Q: A phenylalanine on one of the target's helices sits amid isoleucines and a proline, at the site facing a 116-residue nanobody. The target is a bacterial methylated-DNA-[protein]-cysteine S-methyltransferase DNA binding domain-containing protein.

Target sequence: MIKKLEKDFADMPAGAKMLIATPMIIDEYIRHIPKGKSGSLATMRRDLANEYGAEYTCPVTSGIFLRIVSEAAHEQIEKRVALNKVAPFWRVIDSQSKLIKKLSFGEAFVQQQRKKEGLDL

Starting nanobody: QLQLVESGGGLVQAGGSMRLSCAASGSIIDDYVGWHRQAPGKQRELVAAIYDIYTMYDDSVKGRFTISRDNTKNTVYLQMNSLKVEDTAVYYCARRSLEDLDKEYWGQGTQVTVSS

Backbone model:
């Protein structure tokens, strides 16, 4: 969903086009990040804005929905779904992210997967 | 003005079950809805949240609590099973609409007391 801002919102000026990235949009984005590549919340927001023809991606929903996608993917891993079949959320959540501390399953999983893939070298 | 009304709280023995309801005055189909709780002397914490088919839970309630919604009744539920004394808190429903992202709407809260 693309919304034209009627007033300033966060650091985005009134009149700007803002993408509201749903969990499905974020899940699909993450699944296209190959092993050994990484991004961040910021790069995801920029890439999605460009892909959908918006100037910005909403920072509030991006953070909330990235967490919800990550929690759902980790539940699949706990049910023994193969890692190559789940959204590889560890490729967009780094050690500098405030989000890593909010994950219900702890930050060690993310740190371990990133290390295995050489993402924090 | 959007209204949220929590109900279903009360007194329950440890090991028991309870279902909380959060009735909204309008459609919740495109809403992020969360249940939060605040125990005496503690900060308010997110317990569970739902958007569309996606749910998430605090680690302390995983496997015991289930969040769900009924879009025809504009209502979100929190099914709480295997209740513990430490689940004692005021439970709040909170809603953020994708159409009004700068506002989060809160209900009045409902008390849940779990006795040993």
């Amino acid at each position: 969903m693309i919304k034209k801002l009627e007033k300033d919102f966060a650091d985005m000026p009134a009149g700007a086009k803002m993408l509201i990235a749903t969990p499905m949009i974020i899940d699909e984005y993450i699944r296209h990040i190959p092993k050994g590549k990484s991004g961040s919340l910021a790069t995801m927001r920029r890439d999605l804005a460009n892909e959908y023809g918006a100037e910005y991606t909403c920072p509030v929903t991006s953070g909330i929905f990235l967490r919800i996608v990550s929690e759902a993917a980790h539940e699949q891993i706990e049910k023994r779904v193969a890692l190559n079949k789940v959204a590889p959320f560890w490729r967009v959540i780094d050690s500098q992210s405030k989000l890593i501390k909010k994950l219900s399953f702890g930050e060690a999983f993310v740190q371990q997967q990133r290390k295995k893939e050489g993402l924090d070298l | 003005q959007l209204q949220l009304v929590e109900s279903g709280g009360g007194l329950v023995q440890a090991g028991g079950s309870m279902r909380l309801s959060c009735a909204a005055s309008g459609s919740i189909i495109d809403d992020y809805v969360g249940w939060h709780r605040q125990a005496p002397g503690k900060q308010r914490e997110l317990v569970a949240a739902i958007y569309d088919i996606y749910t998430m839970y605090d680690d302390s309630v995983k496997g015991r609590f289930t969040i769900s919604r009924d879009n025809t009744k504009n209502t979100v539920y929190l099914q709480m099973n295997s209740l513990k004394v430490e689940d004692t808190a005021v439970y709040y429903c909170a809603r953020r609409s994708l159409e009004d992202l700068d506002k989060e709407y809160w209900g009045q809260g409902t008390q849940v007391t779990v006795s040993s």

How does the nanobody meet this site?

A: Its CDR2 residue Y51 and CDR3 residue L98 both lie against that phenylalanine, target F65. Numbering runs sequentially along each chain, with no antibody scheme. All structures and binding outcomes here come from computation, not measurement.

Q: Binder Y54 rests on target P23 and I68, and binder L98 on target M1, I20 and F65. What do Y54L and L98I do together?

A: Predicted binding is much weaker, and the variant has no reliable placement on the target. Losing a ring or moving a branch point could spoil the fit, but the pair doesn't separate those effects.

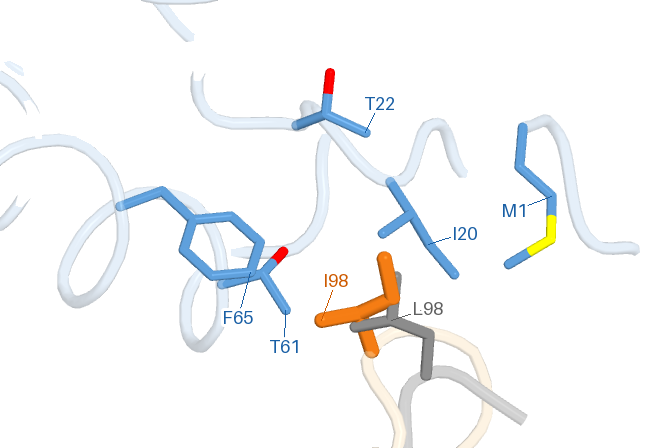
L98I near target M1, I20 and F65, with the old side chain gray, the new one orange and target residues blue. Each close-up shows one of several predicted models, with close polar atoms joined by dashes; the text goes by what most predictions agree on, which may be fewer bonds.

Q: In CDR3, R96 leans on target V60. What about R96F?

A: It is predicted to bind worse than the starting design. Its pose is uncertain, so I can only suggest that a rigid ring fits poorly where flexible arginine can bend away.

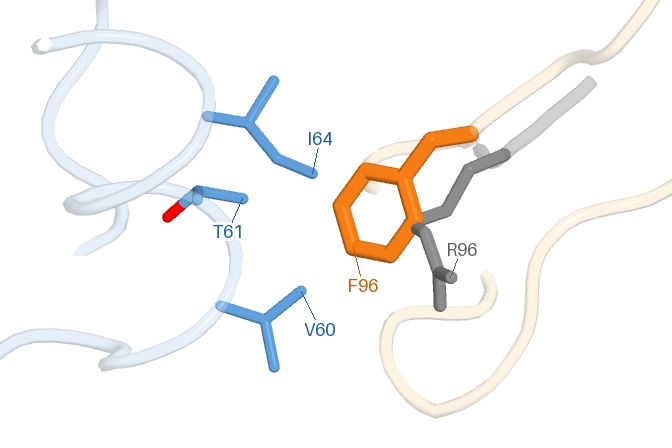
R96F beside target V60, T61 and I64.

Q: And R96L, replacing the same arginine against target V60?

A: This variant is predicted to bind better and becomes the best design so far. L96 only grazes target V60 and I64, so added packing doesn't explain the gain. A compact, uncharged side chain may simply cost less to bury beside these nonpolar residues.

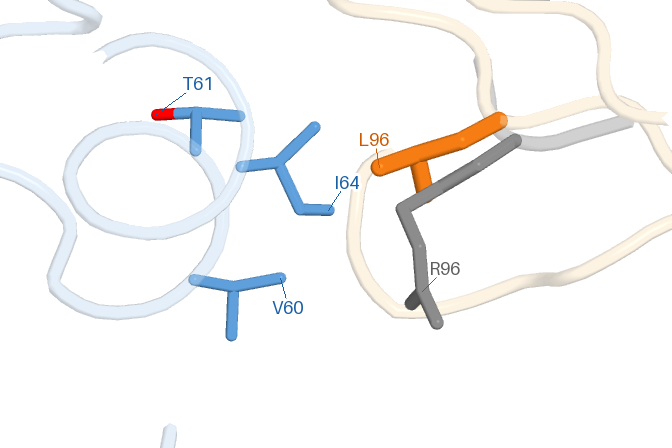
R96L with target V60, T61 and I64.

Q: D102 in CDR3 forms a salt bridge with target K7 and touches target F9. What happens on adding D102L?

A: Predicted binding is stronger, so D102L is carried forward with R96L. The leucine lies against target F9, V60 and T61, and this hydrophobic contact plausibly outweighs the salt bridge. CDR2 also resettles: Y54 gains target M24 and a hydrogen bond to target D27, while Y51 trades target F65 for T22. Binder D59 and L101 lose target S104 and I20, respectively.

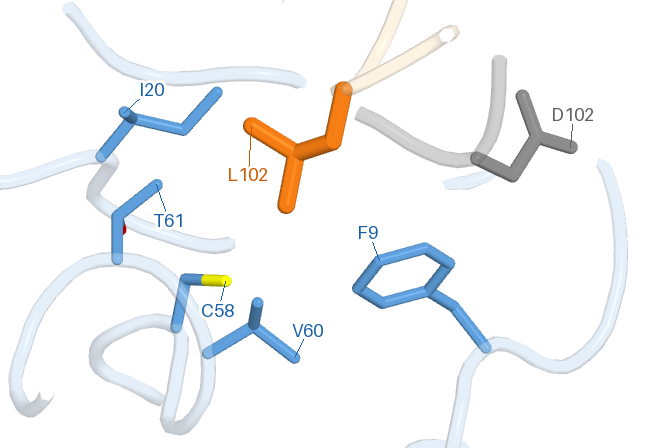
D102L among target F9, I20, V60 and T61.

Q: Binder L98 sits against target M1, I20 and F65. How does L98F fare?

A: It is predicted to bind much worse than the best design so far. The ring meets the same residues, and binder D59 regains target S104, so the contacts don't explain the drop. Phenylalanine may be too bulky to sit comfortably here.

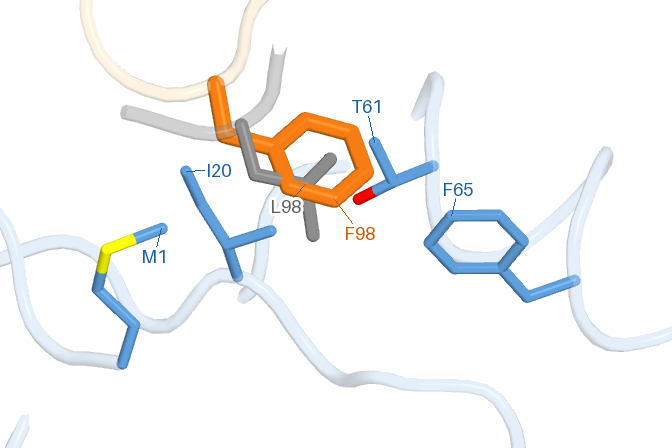
L98F among target M1, I20, T61 and F65.

Q: T55 in CDR2 skims target I68, E71, A72 and E75, while binder L96 now brushes target T61 and I64. What comes of T55L with L96Y?

A: Much weaker predicted binding, with no dependable pose. Both substitutions add bulk and could crowd the target's helical surface, though this variant alone can't say which matters.

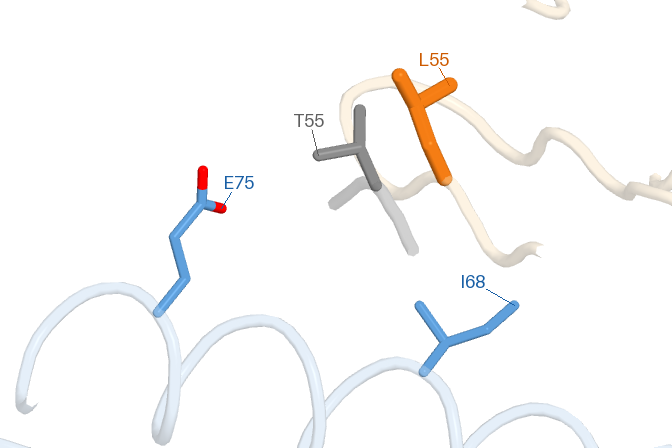
T55L near target I68 and E75.

Q: In CDR3, L98 contacts target M1, I20 and F65, and L101 contacts target K3, L5 and F9. What about L98K plus L101F?

A: The pair is predicted to bind far worse, and its position on the target is unresolved. Burying lysine's charge among nonpolar groups is probably costly, but the larger ring at 101 may also contribute.

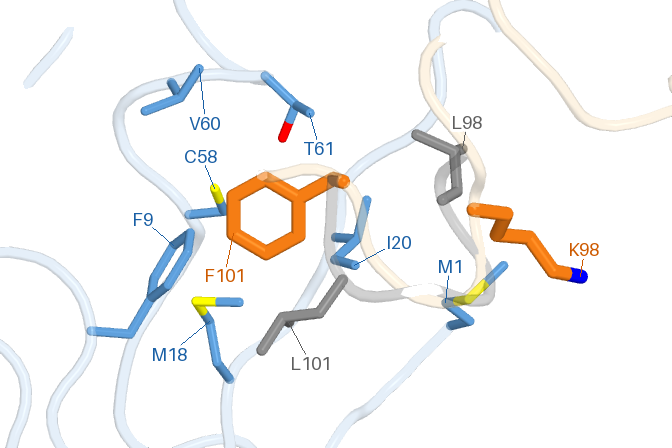
L98K and L101F with target M1, F9, M18 and I20.

Q: What does L96Y do alone, given the leucine's light contact with target T61 and I64?

A: Predicted binding is far weaker, again without a trustworthy pose. L96Y therefore causes a large loss without T55L, whose own effect stays unknown. Taken with R96F, this suggests that position 96 lacks room for an aromatic ring.

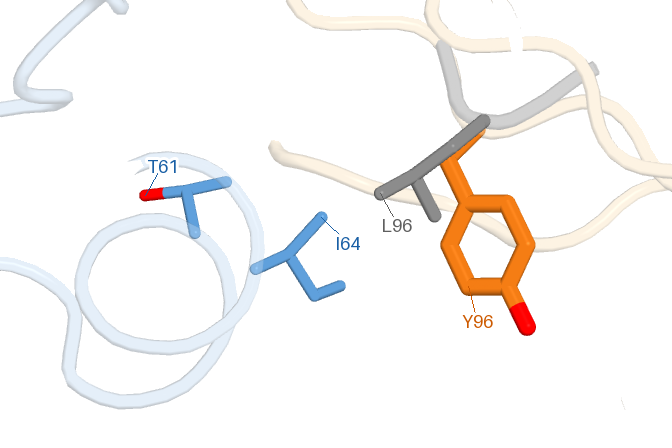
L96Y beside target T61 and I64.

Q: And L98I alone, where the leucine meets target M1, I20 and F65?

A: That variant is predicted to bind worse. Isoleucine keeps the same partners, so the contacts offer no clear cause. It is as large as leucine but branches nearer the backbone, which suggests that shape matters here as well as hydrophobicity.

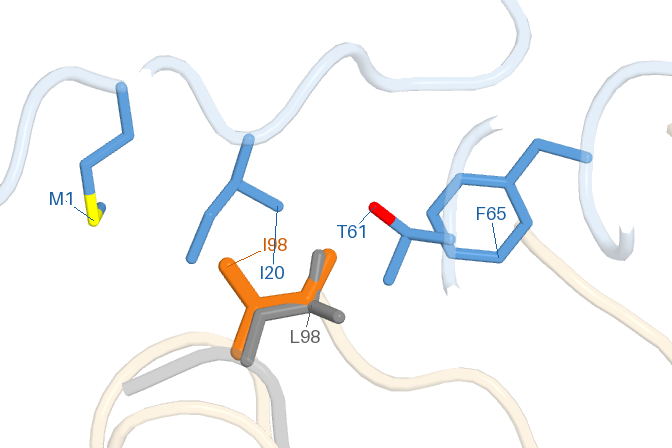
L98I among target M1, I20, T61 and F65.

Q: E99 in CDR3 makes a backbone hydrogen bond to target K3, and binder L102 covers target F9, V60 and T61. What follows from E99L with L102D?

A: Predicted binding weakens greatly. L99 keeps the backbone bond and touches target M1, while D102 restores the salt bridge to target K7. Binder Y51 returns from target T22 to F65, and binder L101 gains target I20 and C58, but binder Y54 loses target M24 and its hydrogen bond to D27. Undoing D102L probably accounts for some of the loss, though the share of E99L isn't isolated.

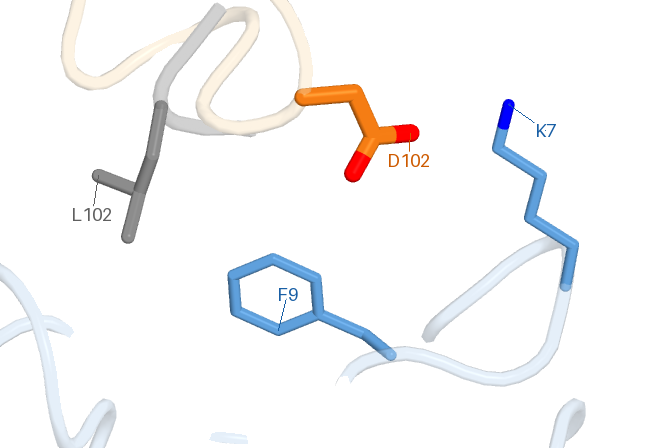
L102D with target K7 and F9.

Q: A49 in CDR2 only just reaches target I68. What is the effect of A49V?

A: It is predicted to bind much worse. Valine makes no closer contact with target I68, while binder Y54 loses target M24, binder L101 loses target F9, and framework K62 loses a salt bridge to target E78. Such scattered losses suggest that the extra bulk shifts how the nanobody sits.

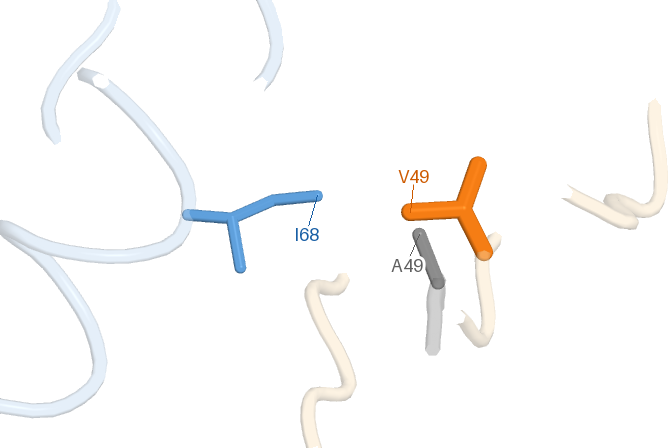
A49V next to target I68.

Q: Back at binder L102, against target F9, V60 and T61, how does L102E compare?

A: Predicted binding is weaker. The glutamate leaves that patch and hardly reaches target K7. Several starting contacts return, including binder Y51 with target F65, while binder Y54 loses target M24 and the hydrogen bond to D27. As with aspartate, an acid here seems to favor a less productive seating.

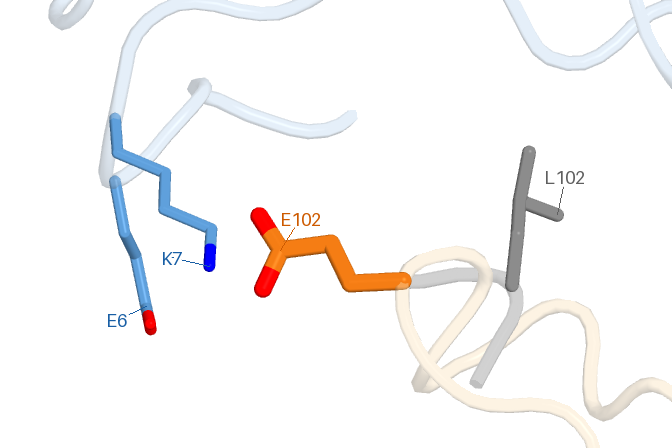
L102E near target E6 and K7.

Q: Suppose E99S accompanies L102D, changing the residue whose backbone bonds to target K3 and the leucine on target F9, V60 and T61?

A: This combination is predicted to bind worse. S99 has only faint contact with target K3, and D102 pairs with target K7. Binder Y54 loses packing against target M24 and D27, and binder L101 moves from target K3 to I20 and T61. The salt bridge again seems a poor exchange for leucine's packing, although losing the backbone bond may count too.

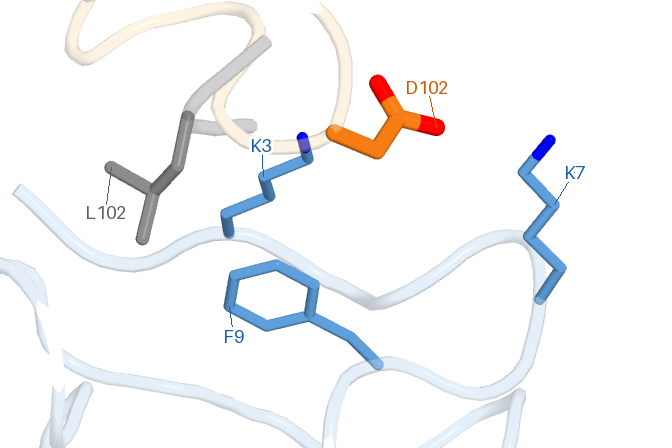
L102D with target K3, K7 and F9.

Q: Binder Y51 lies on target T22 and P23. Binder Y54 touches target P23, M24, D27, I68 and V69, and hydrogen-bonds to D27. What about Y51L with Y54F?

A: Predicted binding falls sharply, and no clear pose emerges. Phenylalanine lacks the hydroxyl for bonding to target D27, and leucine offers no flat ring to target P23. Either loss, or both, could be responsible.

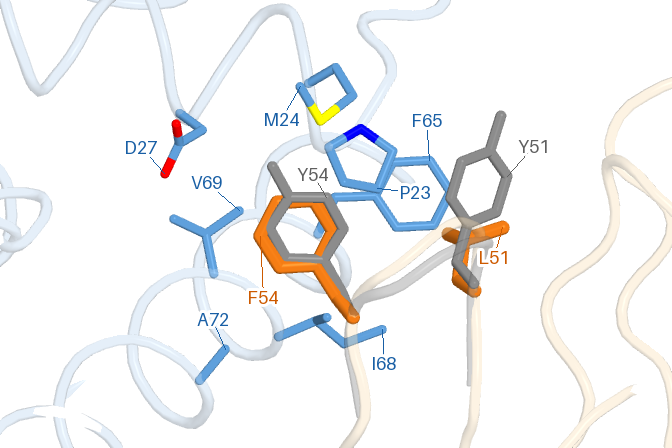
Y51L and Y54F with target P23, M24, D27, F65 and I68.

Q: What if that same Y54, spanning target P23, M24, D27, I68 and V69, undergoes Y54D alone?

A: The variant is predicted to bind far worse and can't be placed with confidence. Aspartate gives up the ring's broad surface and would bring a negative charge near target D27, both likely penalties.

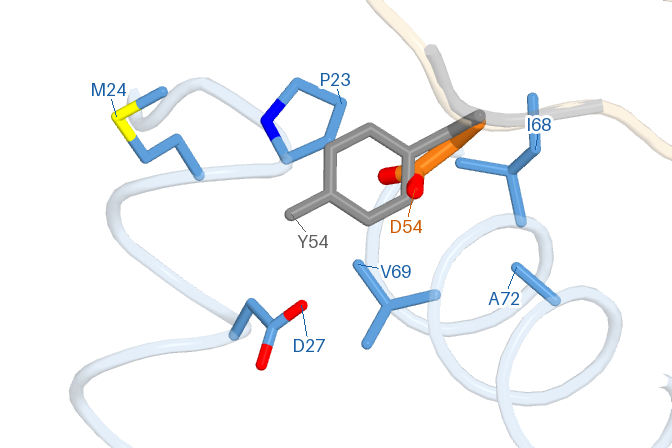
Y54D among target P23, M24, D27, I68 and V69.

Q: Binder L96 lightly touches target T61 and I64. How does L96N turn out?

A: Predicted binding is much weaker, with the pose left uncertain. Asparagine is close to leucine in size but polar, so avoiding bulk appears insufficient. Its amide may be shielded from water without finding a hydrogen-bond partner.

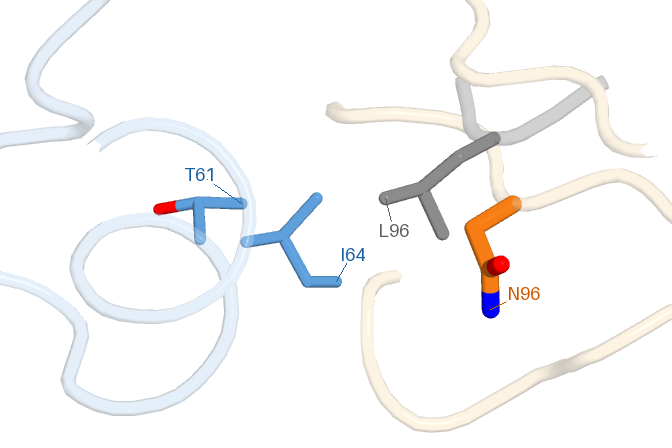
L96N beside target T61 and I64.

Q: Y57 in CDR2 grazes target S104, and binder L101 rests on target K3, L5 and F9. What do Y57A and L101M give?

A: Stronger predicted binding, so both join the best design so far. A57 still just brushes target S104, while M101 keeps leucine's partners and adds target M18. Framework D59 regains target S104, and binder L102 loses target V60. Methionine's flexible reach may help, as may removing a little-used ring, but neither is assessed alone.

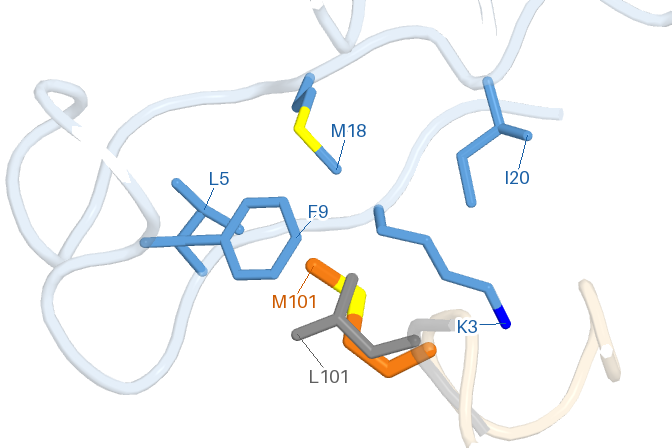
L101M among target K3, L5, F9 and M18.

Q: In that design, binder Y54 still contacts target P23, M24, I68 and V69 and bonds to D27. What does Y54T do?

A: It is predicted to bind much worse, with no well-defined complex. Threonine has a hydroxyl, but is probably too short to reach target D27 or cover the surface that the ring does.

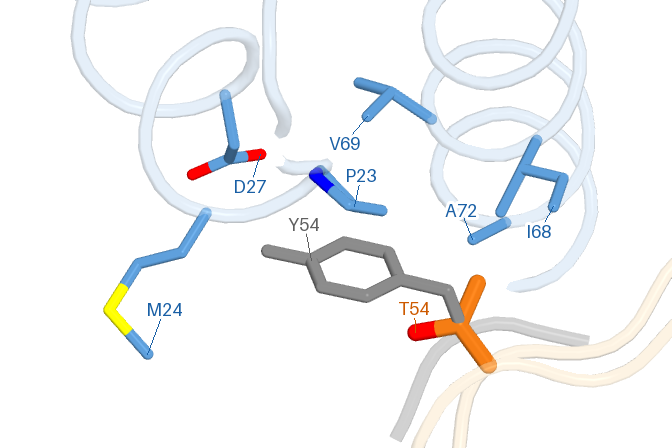
Y54T with target P23, M24, D27, I68 and V69.

Q: And L96I, at the leucine that skims target T61 and I64?

A: Predicted binding is weaker. I96 retains only a light touch on target I64. So small a change in contacts explains little, though branching next to the backbone may suit the base of CDR3 less well.

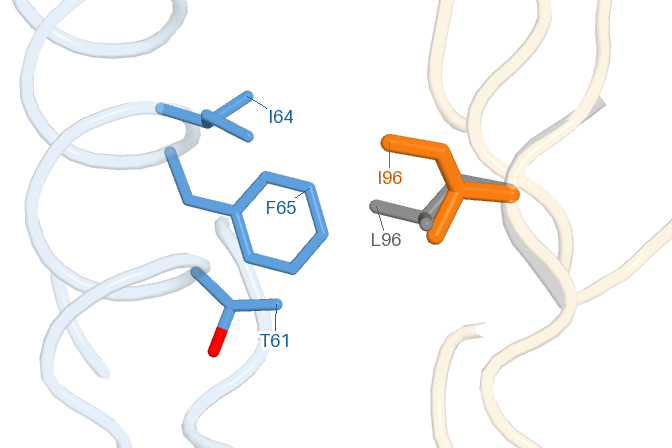
L96I near target T61, I64 and F65.

Q: Where does that leave the design?

A: The best design overall carries Y57A, R96L, L101M and D102L. It is predicted to bind far better than the starting nanobody, with a confidently modelled interface.

Final sequence: QLQLVESGGGLVQAGGSMRLSCAASGSIIDDYVGWHRQAPGKQRELVAAIYDIYTMADDSVKGRFTISRDNTKNTVYLQMNSLKVEDTAVYYCARLSLEDMLKEYWGQGTQVTVSS

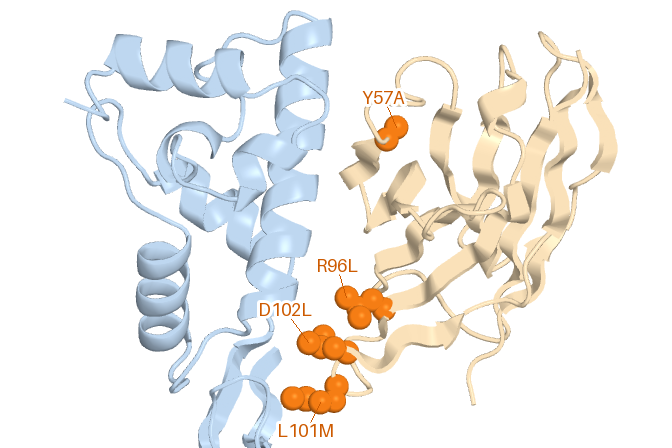
The whole final complex, with the target pale blue, the binder pale orange and the side chains from Y57A, R96L, L101M and D102L as orange spheres.

Q: What does this target want from a binder?

A: The predictions favor nonpolar side chains of particular shapes in CDR3. Leucine at 98 fits target M1, I20 and F65, and leucine at 102 covers target F9, I20 and T61. Leucine is also preferred at 96, despite making little contact. Methionine at 101 reaches target K3, L5, F9 and M18, though its support comes only together with Y57A.

In CDR2, they favor tyrosine at 54, which lies across target P23, M24, I68 and V69 and hydrogen-bonds to D27. Around these positions, binder Y32 meets target I64 and F65, binder Y51 meets target T22 and P23, and binder M56 meets target R67, I68 and E71. Binder E99 keeps its backbone bond to target K3, and framework D59 and K62 engage target S104, with K62 also bridging to target E78. None of these surrounding binder residues is varied alone, so their needs are less certain.

The predictions disfavor aromatic rings, asparagine or isoleucine at 96, phenylalanine or isoleucine at 98, short polar residues at 54, and valine in place of alanine at 49. They also disfavor an acid at 102, even when it forms a salt bridge with target K7.